# Designing a minibinder for DNA polymerase III subunit chi

The binder covers a surface of Pseudomonadota DNA polymerase III subunit chi where helices, loops and a short stretch of strand present a mixture of aromatic and charged side chains. The binder itself is a 65-residue minibinder. All structures and binding outcomes here are computed rather than measured.

Target sequence: MGVPQVDFYILAGSVDAVRLKFACGIIEQAFLDGRRVLAWTDDAPQLDALDDLLWTFADRSFVPHEKLATDATSEAPVALVAGASPLPAGYDVLVNLGSRSAPADVAIERIVEIVDADDTRRRQGRERFREYRERGWTQQHHNIASET

Starting binder: MEKISKKEFKKIFWEEFKLLQGGKAFSNEDDVKKAIELIDLAFNGKEEAEISREELIEKIKELLS

Modelled complex:
């Protein structure tokens, strides 16, 4: 496996719940494409919010997922972790919703970075972009306009 | 009369899938379609389904067998 492809999604707003809902759509699409998805959060409150949103974000969605404890395994196509180190293996896509950079030795094809206009998340996202660039990872960014 | 939310339905469906398929990989197209079809039938456009938990589990088992 070569270096990961990093896709930065840059949202216009600064409300974390909106960012998490956008993440649900990304997670759903990767899942429907047959990928195993790992979603990474900083803490238990954010993990619980994402868990609830994945069940509820759209009436006609069904994204099977489980919150993972340290050293746990899951049959679910989508797994949610908070602040865990090391990250569980066996996933195709990492959706990074937290503040930490993906590990340099991560064995994942695609990393999705979802950042927004919040000052802290924006600054931390720029740091992760620089860090991935220094690692020689392929990166793209996608600006997501507010609804007009 | 028992009522079940869509969130609770989806969680029950996933739990029953795990029990019935015994580690079989979830088929993202087929199994999602099955879940959504049962949601459409059970909820009929409402926010909650008027169905017992036991009856729902039996319908899921039939669908997945």
């Amino acid at each position: 496996m070569g270096v990961p492809q990093v896709d930065f999604y840059i949202l216009a707003g600064s409300v974390d719940a909106v960012r998490l809902k956008f993440a649900c759509g990304i997670i759903e699409q990767a899942f429907l494409d047959g990928r195993r998805v790992l979603a990474w959060t900083d803490d238990a409150p954010q993990l619980d919010a994402l868990d609830d949103l994945l069940w509820t974000f759209a009436d006609r969605s069904f994204v099977p997922h489980e919150k993972l404890a340290t050293d746990a395994t899951s049959e679910a196509p989508v797994a949610l972790v908070a602040g865990a180190s090391p990250l569980p293996a066996g996933y195709d896509v990492l959706v990074n919703l937290g503040s930490r950079s993906a590990p340099a030795d991560v064995a994942i094809e695609r990393i999705v970075e979802i950042v927004d206009a919040d000052d802290t998340r924006r600054r931390q996202g720029r740091e992760r972009f620089r860090e991935y660039r220094e690692r020689g990872w392929t990166q793209q960014h996608h600006n997501i306009a507010s609804e007009t | 009369m028992e009522k079940i939310s869509k969130k609770e339905f989806k969680k029950i469906f996933w739990e029953e899938f795990k029990l019935l398929q015994g580690g079989k990989a979830f088929s993202n197209e087929d199994d999602v379609k099955k879940a959504i079809e049962l949601i459409d039938l059970a909820f009929n456009g409402k926010e909650e389904a008027e169905i017992s938990r036991e009856e729902l589990i039996e319908k899921i088992k039939e669908l997945l067998s």

Each round makes substitutions in the parent sequence, meaning the best binder so far.

## Round 1: G23W

Binder G23, in a loop, only grazes target E75. Where does the G23W variant land relative to the parent sequence?

Prediction: Below it. The tryptophan finds no stable partner, although binder F26 gains contact with target P77. The contacts leave the decline unexplained.

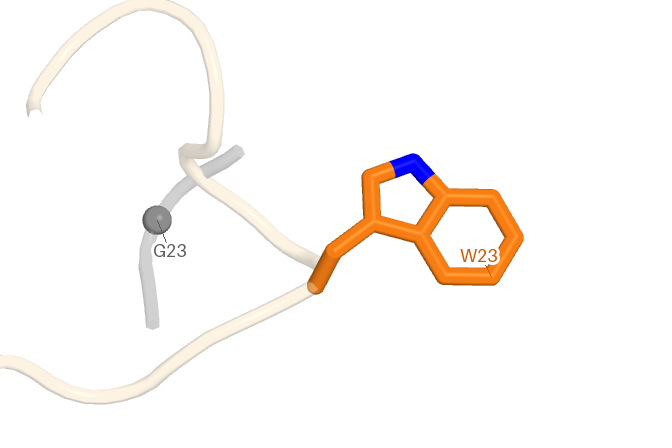
G23W is shown with the old binder overlaid on the new pose and no target residue near enough to draw; close-ups colour old side chains gray, new ones orange and target residues blue. Each close-up shows one of several predicted models, with close polar atoms joined by dashes; the text follows the consensus of the predictions, so the two can differ.

## Round 2: F26W

Binder F26, also in the loop, rests against target F31, F62 and P64. Would one anticipate weaker binding from F26W?

Prediction: Yes, weaker binding is anticipated. Tryptophan touches the same residues, so its larger ring may simply fit this hydrophobic patch less comfortably.

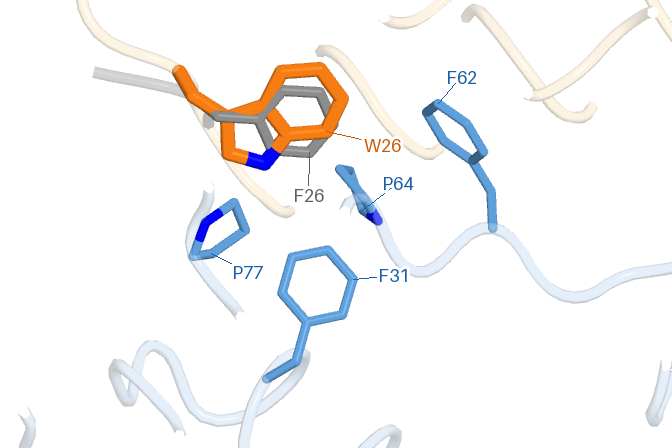
F26W with target F31, F62, P64 and P77.

## Round 3: K7Q and K10Q

In helix 1, binder K7 forms a salt bridge with target D52 and lies against W55 and T56. Binder K10 hydrogen-bonds to the backbone of target W55, A58 and S61 and touches W55 and F62. Are K7Q and K10Q together good or bad for predicted binding?

Prediction: Very bad. Q7 hydrogen-bonds to target D52 in place of the salt bridge, and Q10 keeps only the W55 backbone bond. Binder K6 also trades its salt bridge with target D59 for a backbone hydrogen bond. Losing positive charge beside an acidic surface probably hurts, though this round cannot separate the substitutions.

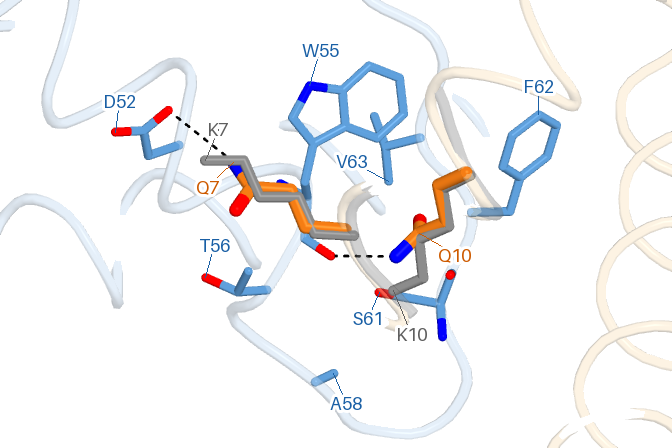
K7Q and K10Q with target D52, W55, T56, A58, S61 and F62.

## Round 4: K7D and I36Y

Binder K7 pairs with target D52, while binder I36, in helix 2, leans on target R60. Characterise the expected effect of K7D with I36Y.

Prediction: Strongly unfavourable. Y36 adds hydrogen bonds to the backbone of target D59 and S61, but D7 touches only T56. Placing an acid near target D52 is a plausible cause, although neither substitution is tested alone.

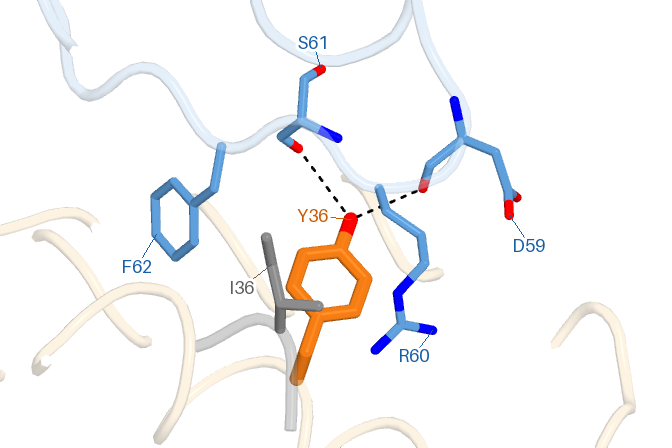
I36Y with target D59, R60, S61 and F62.

## Round 5: K10Q

Binder K10 reaches the backbone of target W55, A58 and S61. Does K10Q alone leave predicted binding unchanged?

Prediction: No, it goes down. Glutamine still lies against target W55 and F62 but loses the A58 and S61 bonds, suggesting that a neutral amide cannot replace lysine's ammonium group. The steeper fall in round 3 implies that K7Q adds a cost of its own.

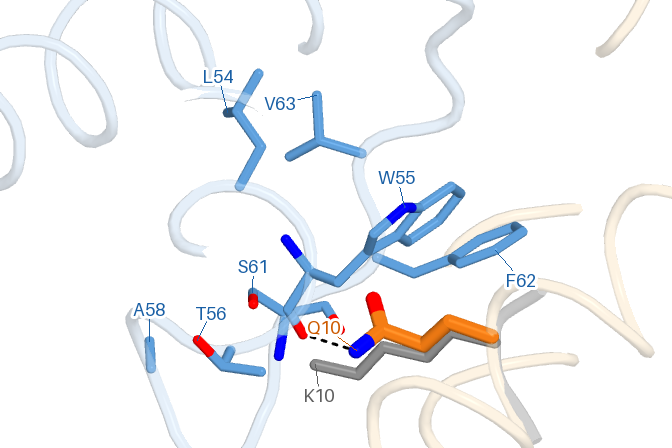
K10Q with target W55, A58, S61 and F62.

## Round 6: A42L

Binder A42, in helix 2, has no lasting contact with the target. Where does A42L land relative to the parent sequence?

Prediction: Above it, and A42L is carried forward. Leucine makes no lasting contact either, so the interface does not explain the gain; better packing within the binder is one possibility.

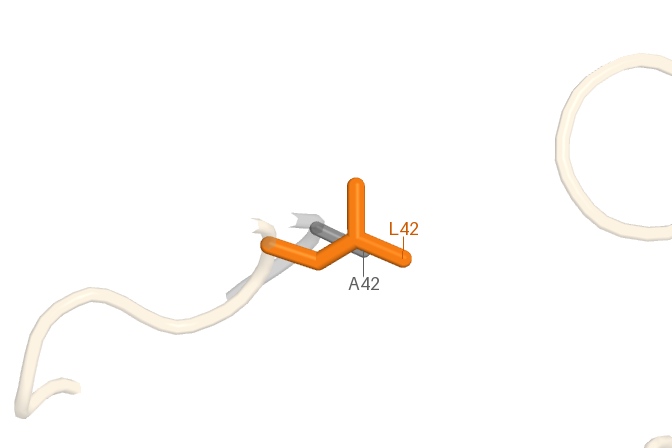
A42L, with no target residue near enough to draw.

## Round 7: K6I

Binder K6, in helix 1, lies against target D59 and forms a salt bridge with it. Would one anticipate weaker binding from K6I?

Prediction: No, better binding is anticipated, and K6I joins the parent sequence. Isoleucine still touches target D59, and binder E47 no longer sits near that like charge. Reduced repulsion may outweigh the lost salt bridge.

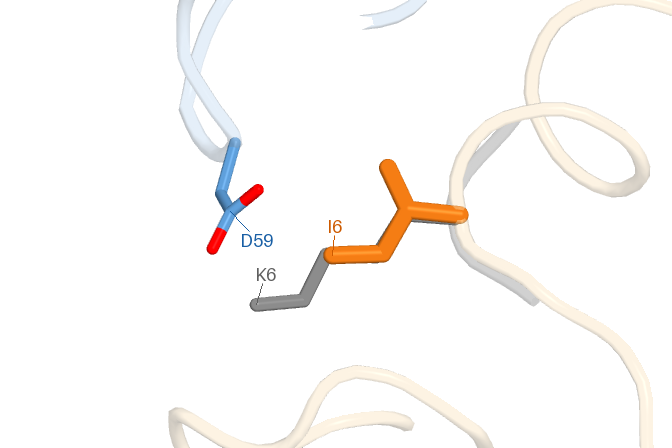
K6I with target D59.

## Round 8: D30I

Binder D30, in helix 2, makes no stable target contact. Is D30I good or bad for predicted binding?

Prediction: Neither, so the parent sequence stays. Isoleucine also remains clear of the target, which probably explains the indifference.

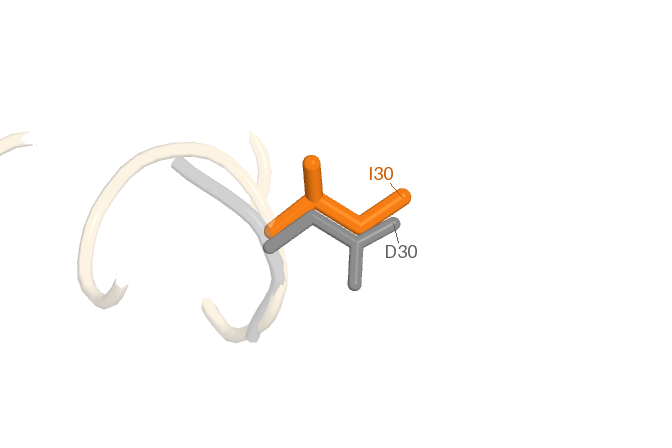
D30I, with no target residue in range.

## Round 9: K10G

Binder K10 now bonds to the side chain of target S61 as well as the backbone of W55, A58 and S61. Characterise the expected effect of K10G.

Prediction: Unfavourable, with binding expected to suffer. Glycine loses all these bonds and merely brushes target W55 and F62. Binder F9 gains contact with F62, but binder I6, K7 and W14 each lose a contact, suggesting that the lysine helps seat the helix.

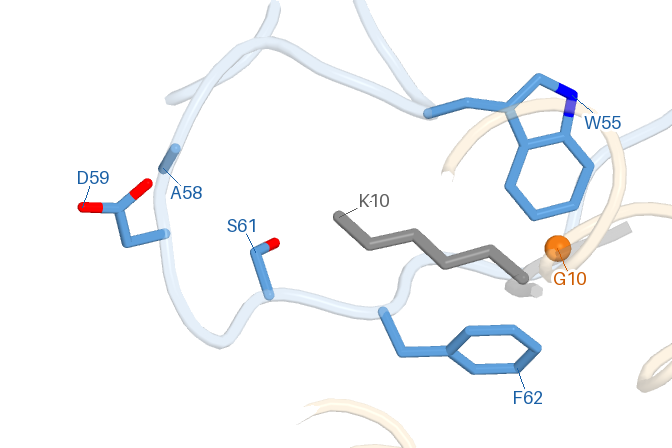
K10G with target W55, A58, D59, S61 and F62.

## Round 10: W14R

Binder W14, in helix 1, sits against target W55, P64, E66 and A76 and hydrogen-bonds to E66. Does W14R leave predicted binding unchanged?

Prediction: No, it drops sharply. The binder shifts, and arginine forms salt bridges with target D51 and D52 while binder K7 loses its hold on D52, W55 and T56. The new charge pairs apparently cannot replace a broad aromatic contact.

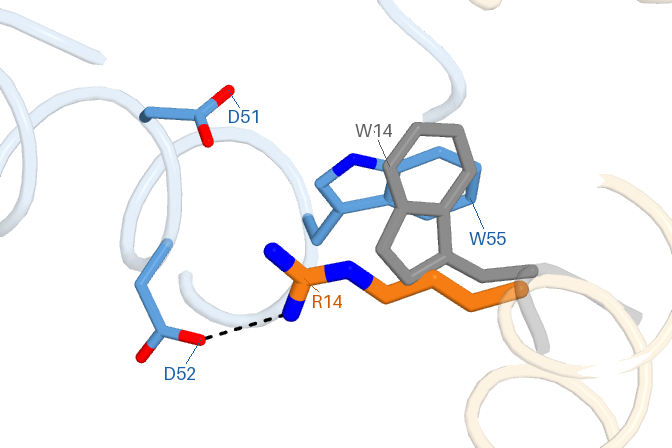
W14R with target D51, D52 and W55, the old binder overlaid on the new pose.

## Round 11: G23Y

Binder G23 lies in the loop, just brushing target E75. Where does G23Y land relative to the parent sequence?

Prediction: On par, and it is not retained. Tyrosine hydrogen-bonds to target E66 and lies against E66, E75 and A76. Meanwhile, binder W14 loses packing with E66 and binder N28 loses target L32, so gains and losses may cancel.

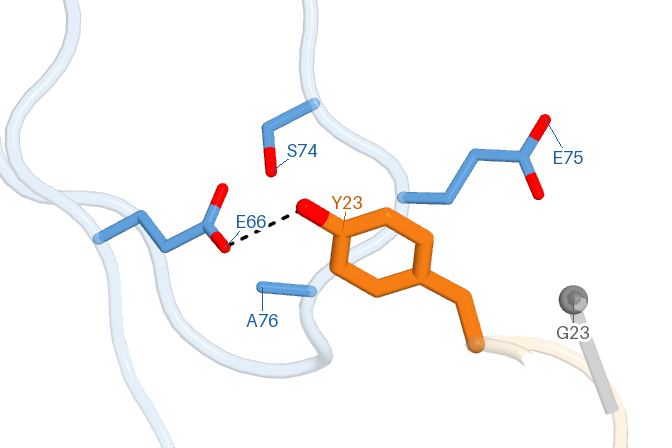
G23Y with target E66, S74, E75 and A76, the old binder overlaid on the new pose.

## Round 12: K10N

Binder K10 holds target W55, A58 and S61 through hydrogen bonds. Would one anticipate weaker binding from K10N?

Prediction: Yes, much weaker. Asparagine keeps only the W55 backbone bond and its packing with target W55 and F62, while binder I6, W14 and N28 also lose contacts. It is probably too short, besides being uncharged, to do lysine's job.

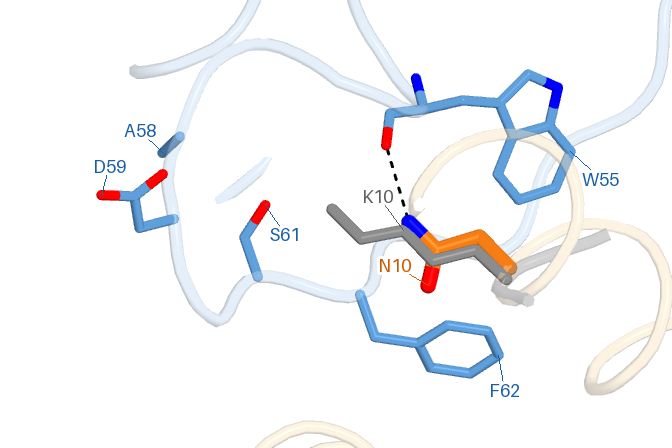
K10N with target W55, A58, D59, S61 and F62.

## Round 13: I39T

Binder I39, in helix 2, lightly touches target D59 and S61. Is I39T good or bad for predicted binding?

Prediction: Very bad. Threonine has no stable target contact, but so small a loss hardly explains so large a decline. Isoleucine may support the binder's own hydrophobic core.

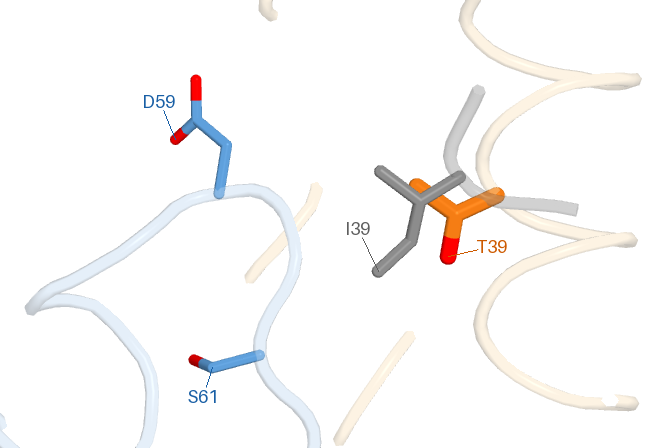
I39T with target D59 and S61.

## Round 14: K10F

Alongside its hydrogen bonds, binder K10 lies against the aromatic target residues W55 and F62. Characterise the expected effect of K10F.

Prediction: Strongly unfavourable. Phenylalanine touches target W55, S61 and F62 but makes no hydrogen bonds, and binder I6 and W14 each lose a contact. Packing alone seems insufficient here.

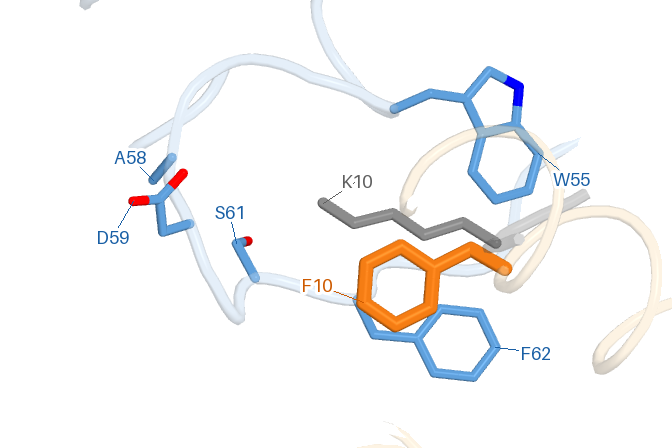
K10F with target W55, A58, D59, S61 and F62.

## Round 15: S27D and N28P

In the binder's loop, S27 has no stable target contact, while N28 touches target F31 and L32 and hydrogen-bonds to their backbone. Do S27D and N28P leave predicted binding unchanged?

Prediction: No, it goes up, and both enter the parent sequence. D27 stays clear of the target, and P28 touches target F31 and L32 without the hydrogen bonds. Proline may stiffen the loop and suit these hydrophobic neighbours, but neither substitution can be credited alone.

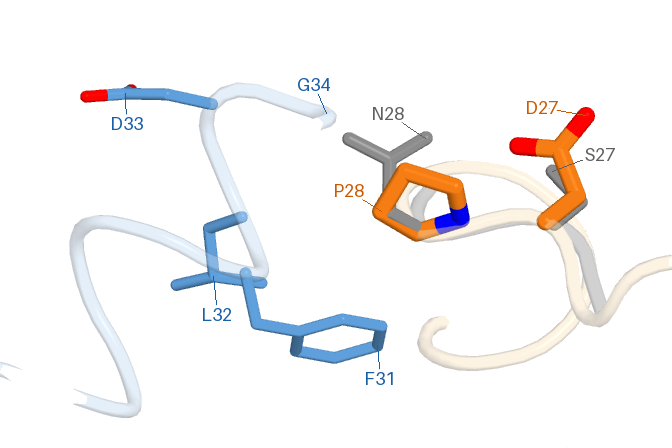
S27D and N28P with target F31, L32, D33 and G34.

## Round 16: W14F

Binder W14 now contacts target W55, P64, E66, E75 and A76, hydrogen-bonding to E66. Where does W14F land relative to the parent sequence?

Prediction: Below it. Phenylalanine keeps most of the packing and adds target F62, but loses E75 and the E66 hydrogen bond. Binder K10 also loses a bond to the backbone of target D59. Together with W14R, this suggests that both tryptophan's broad ring and its NH matter.

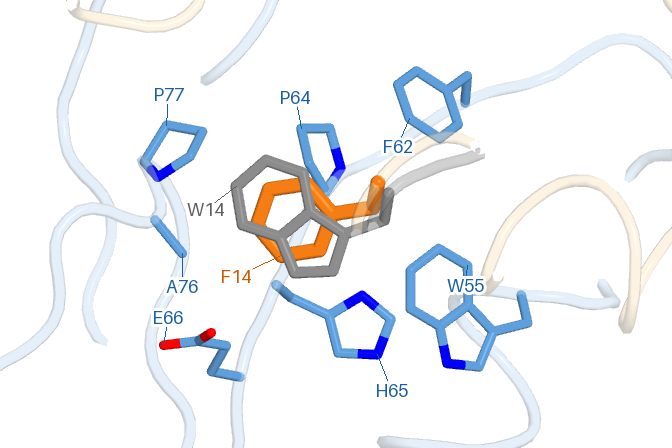
W14F with target W55, F62, P64, E66 and A76.

## Round 17: Q21H

Binder Q21, in helix 1, has no lasting target contact. Would one anticipate weaker binding from Q21H?

Prediction: No, comparable binding is anticipated, and the parent sequence stands. Histidine likewise finds no partner, consistent with a position outside the interface.

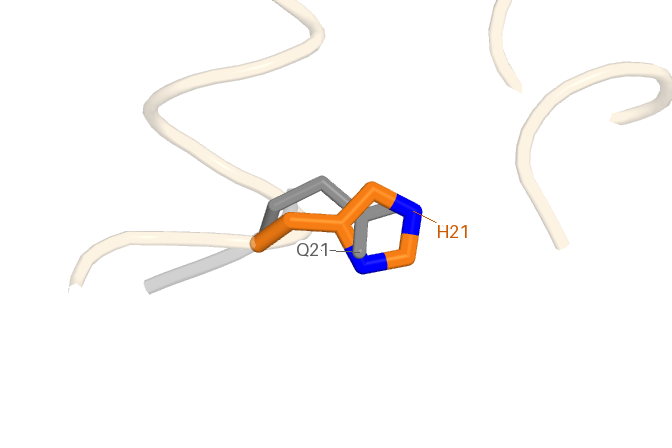
Q21H, with no target residue in range.

## Round 18: S5T

Binder S5, in a strand before helix 1, does not stably touch the target. Is S5T good or bad for predicted binding?

Prediction: Neither, and it is not kept. Threonine preserves the hydroxyl and adds no target contact, so probably little changes.

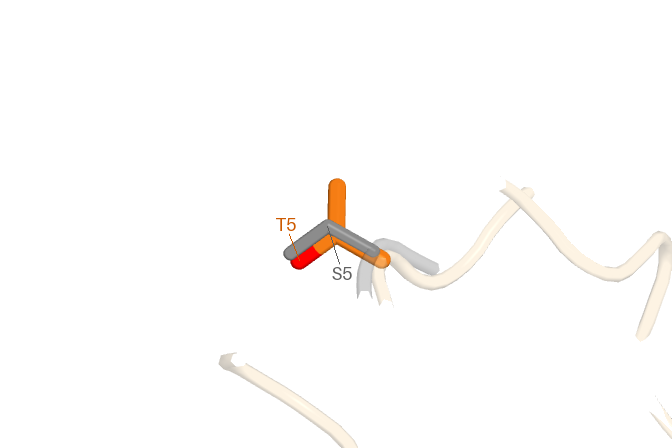
S5T, with no target residue near enough to draw.

## Round 19: K11R and D40S

Binder K11, in helix 1, rests on target W55, and binder D40, in helix 2, forms a salt bridge with target R60. Characterise the expected effect of K11R with D40S.

Prediction: Unfavourable. R11 still rests on target W55, but S40 only grazes R60. Binder K10 loses its bond to target D59, and binder V32 its contact with target L32. The missing salt bridge is a likely cause, though the substitutions are not separated.

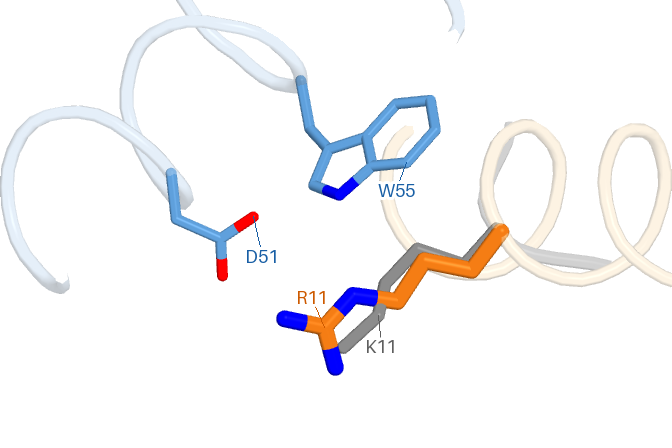
K11R with target D51 and W55.

## The final design

The best design comes from round 15 and carries K6I, S27D, N28P and A42L. It is predicted to bind far better than the starting binder, with a confidently modelled interface.

Final binder: MEKISIKEFKKIFWEEFKLLQGGKAFDPEDDVKKAIELIDLLFNGKEEAEISREELIEKIKELLS

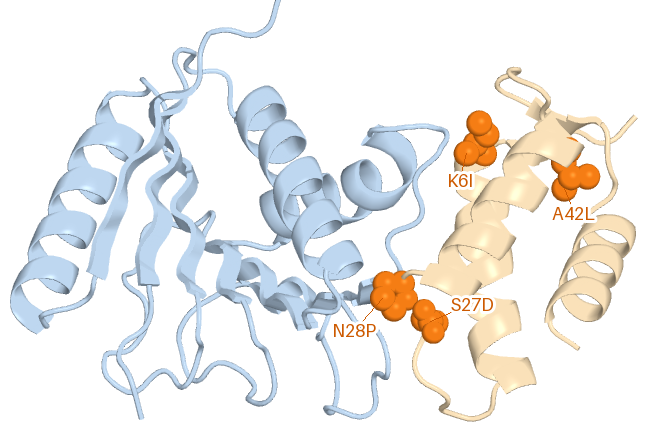
The final complex, with the target pale blue, the binder pale orange and side chains that differ from the start as orange spheres.

## What this target wants from a binder

The predictions favour two anchors on binder helix 1: lysine at position 10, hydrogen-bonding to the target backbone at W55, A58, D59 and S61, and tryptophan at position 14, covering target W55, P64, E75 and A76 and bonding to E66. Every replacement tried at either position weakens predicted binding. Paired substitutions also point, less firmly, to keeping binder K7 opposite target D52 and binder D40 opposite target R60.

The target's hydrophobic patch of F31, L32, F62 and P64 is met by binder F13, F26, P28, V32 and A35. Here the predictions prefer phenylalanine to tryptophan at binder position 26, and favour D27 and P28 as a pair. They also favour isoleucine at binder positions 6 and 39 and leucine at 42, even though the last two have little or no target contact.

The predictions argue against neutral side chains at binder position 10, arginine at 14, tryptophan at 23, threonine at 39 and, tentatively, an acid at 7. The substitutions tried at binder positions 5, 21 and 30, away from the target, make little predicted difference.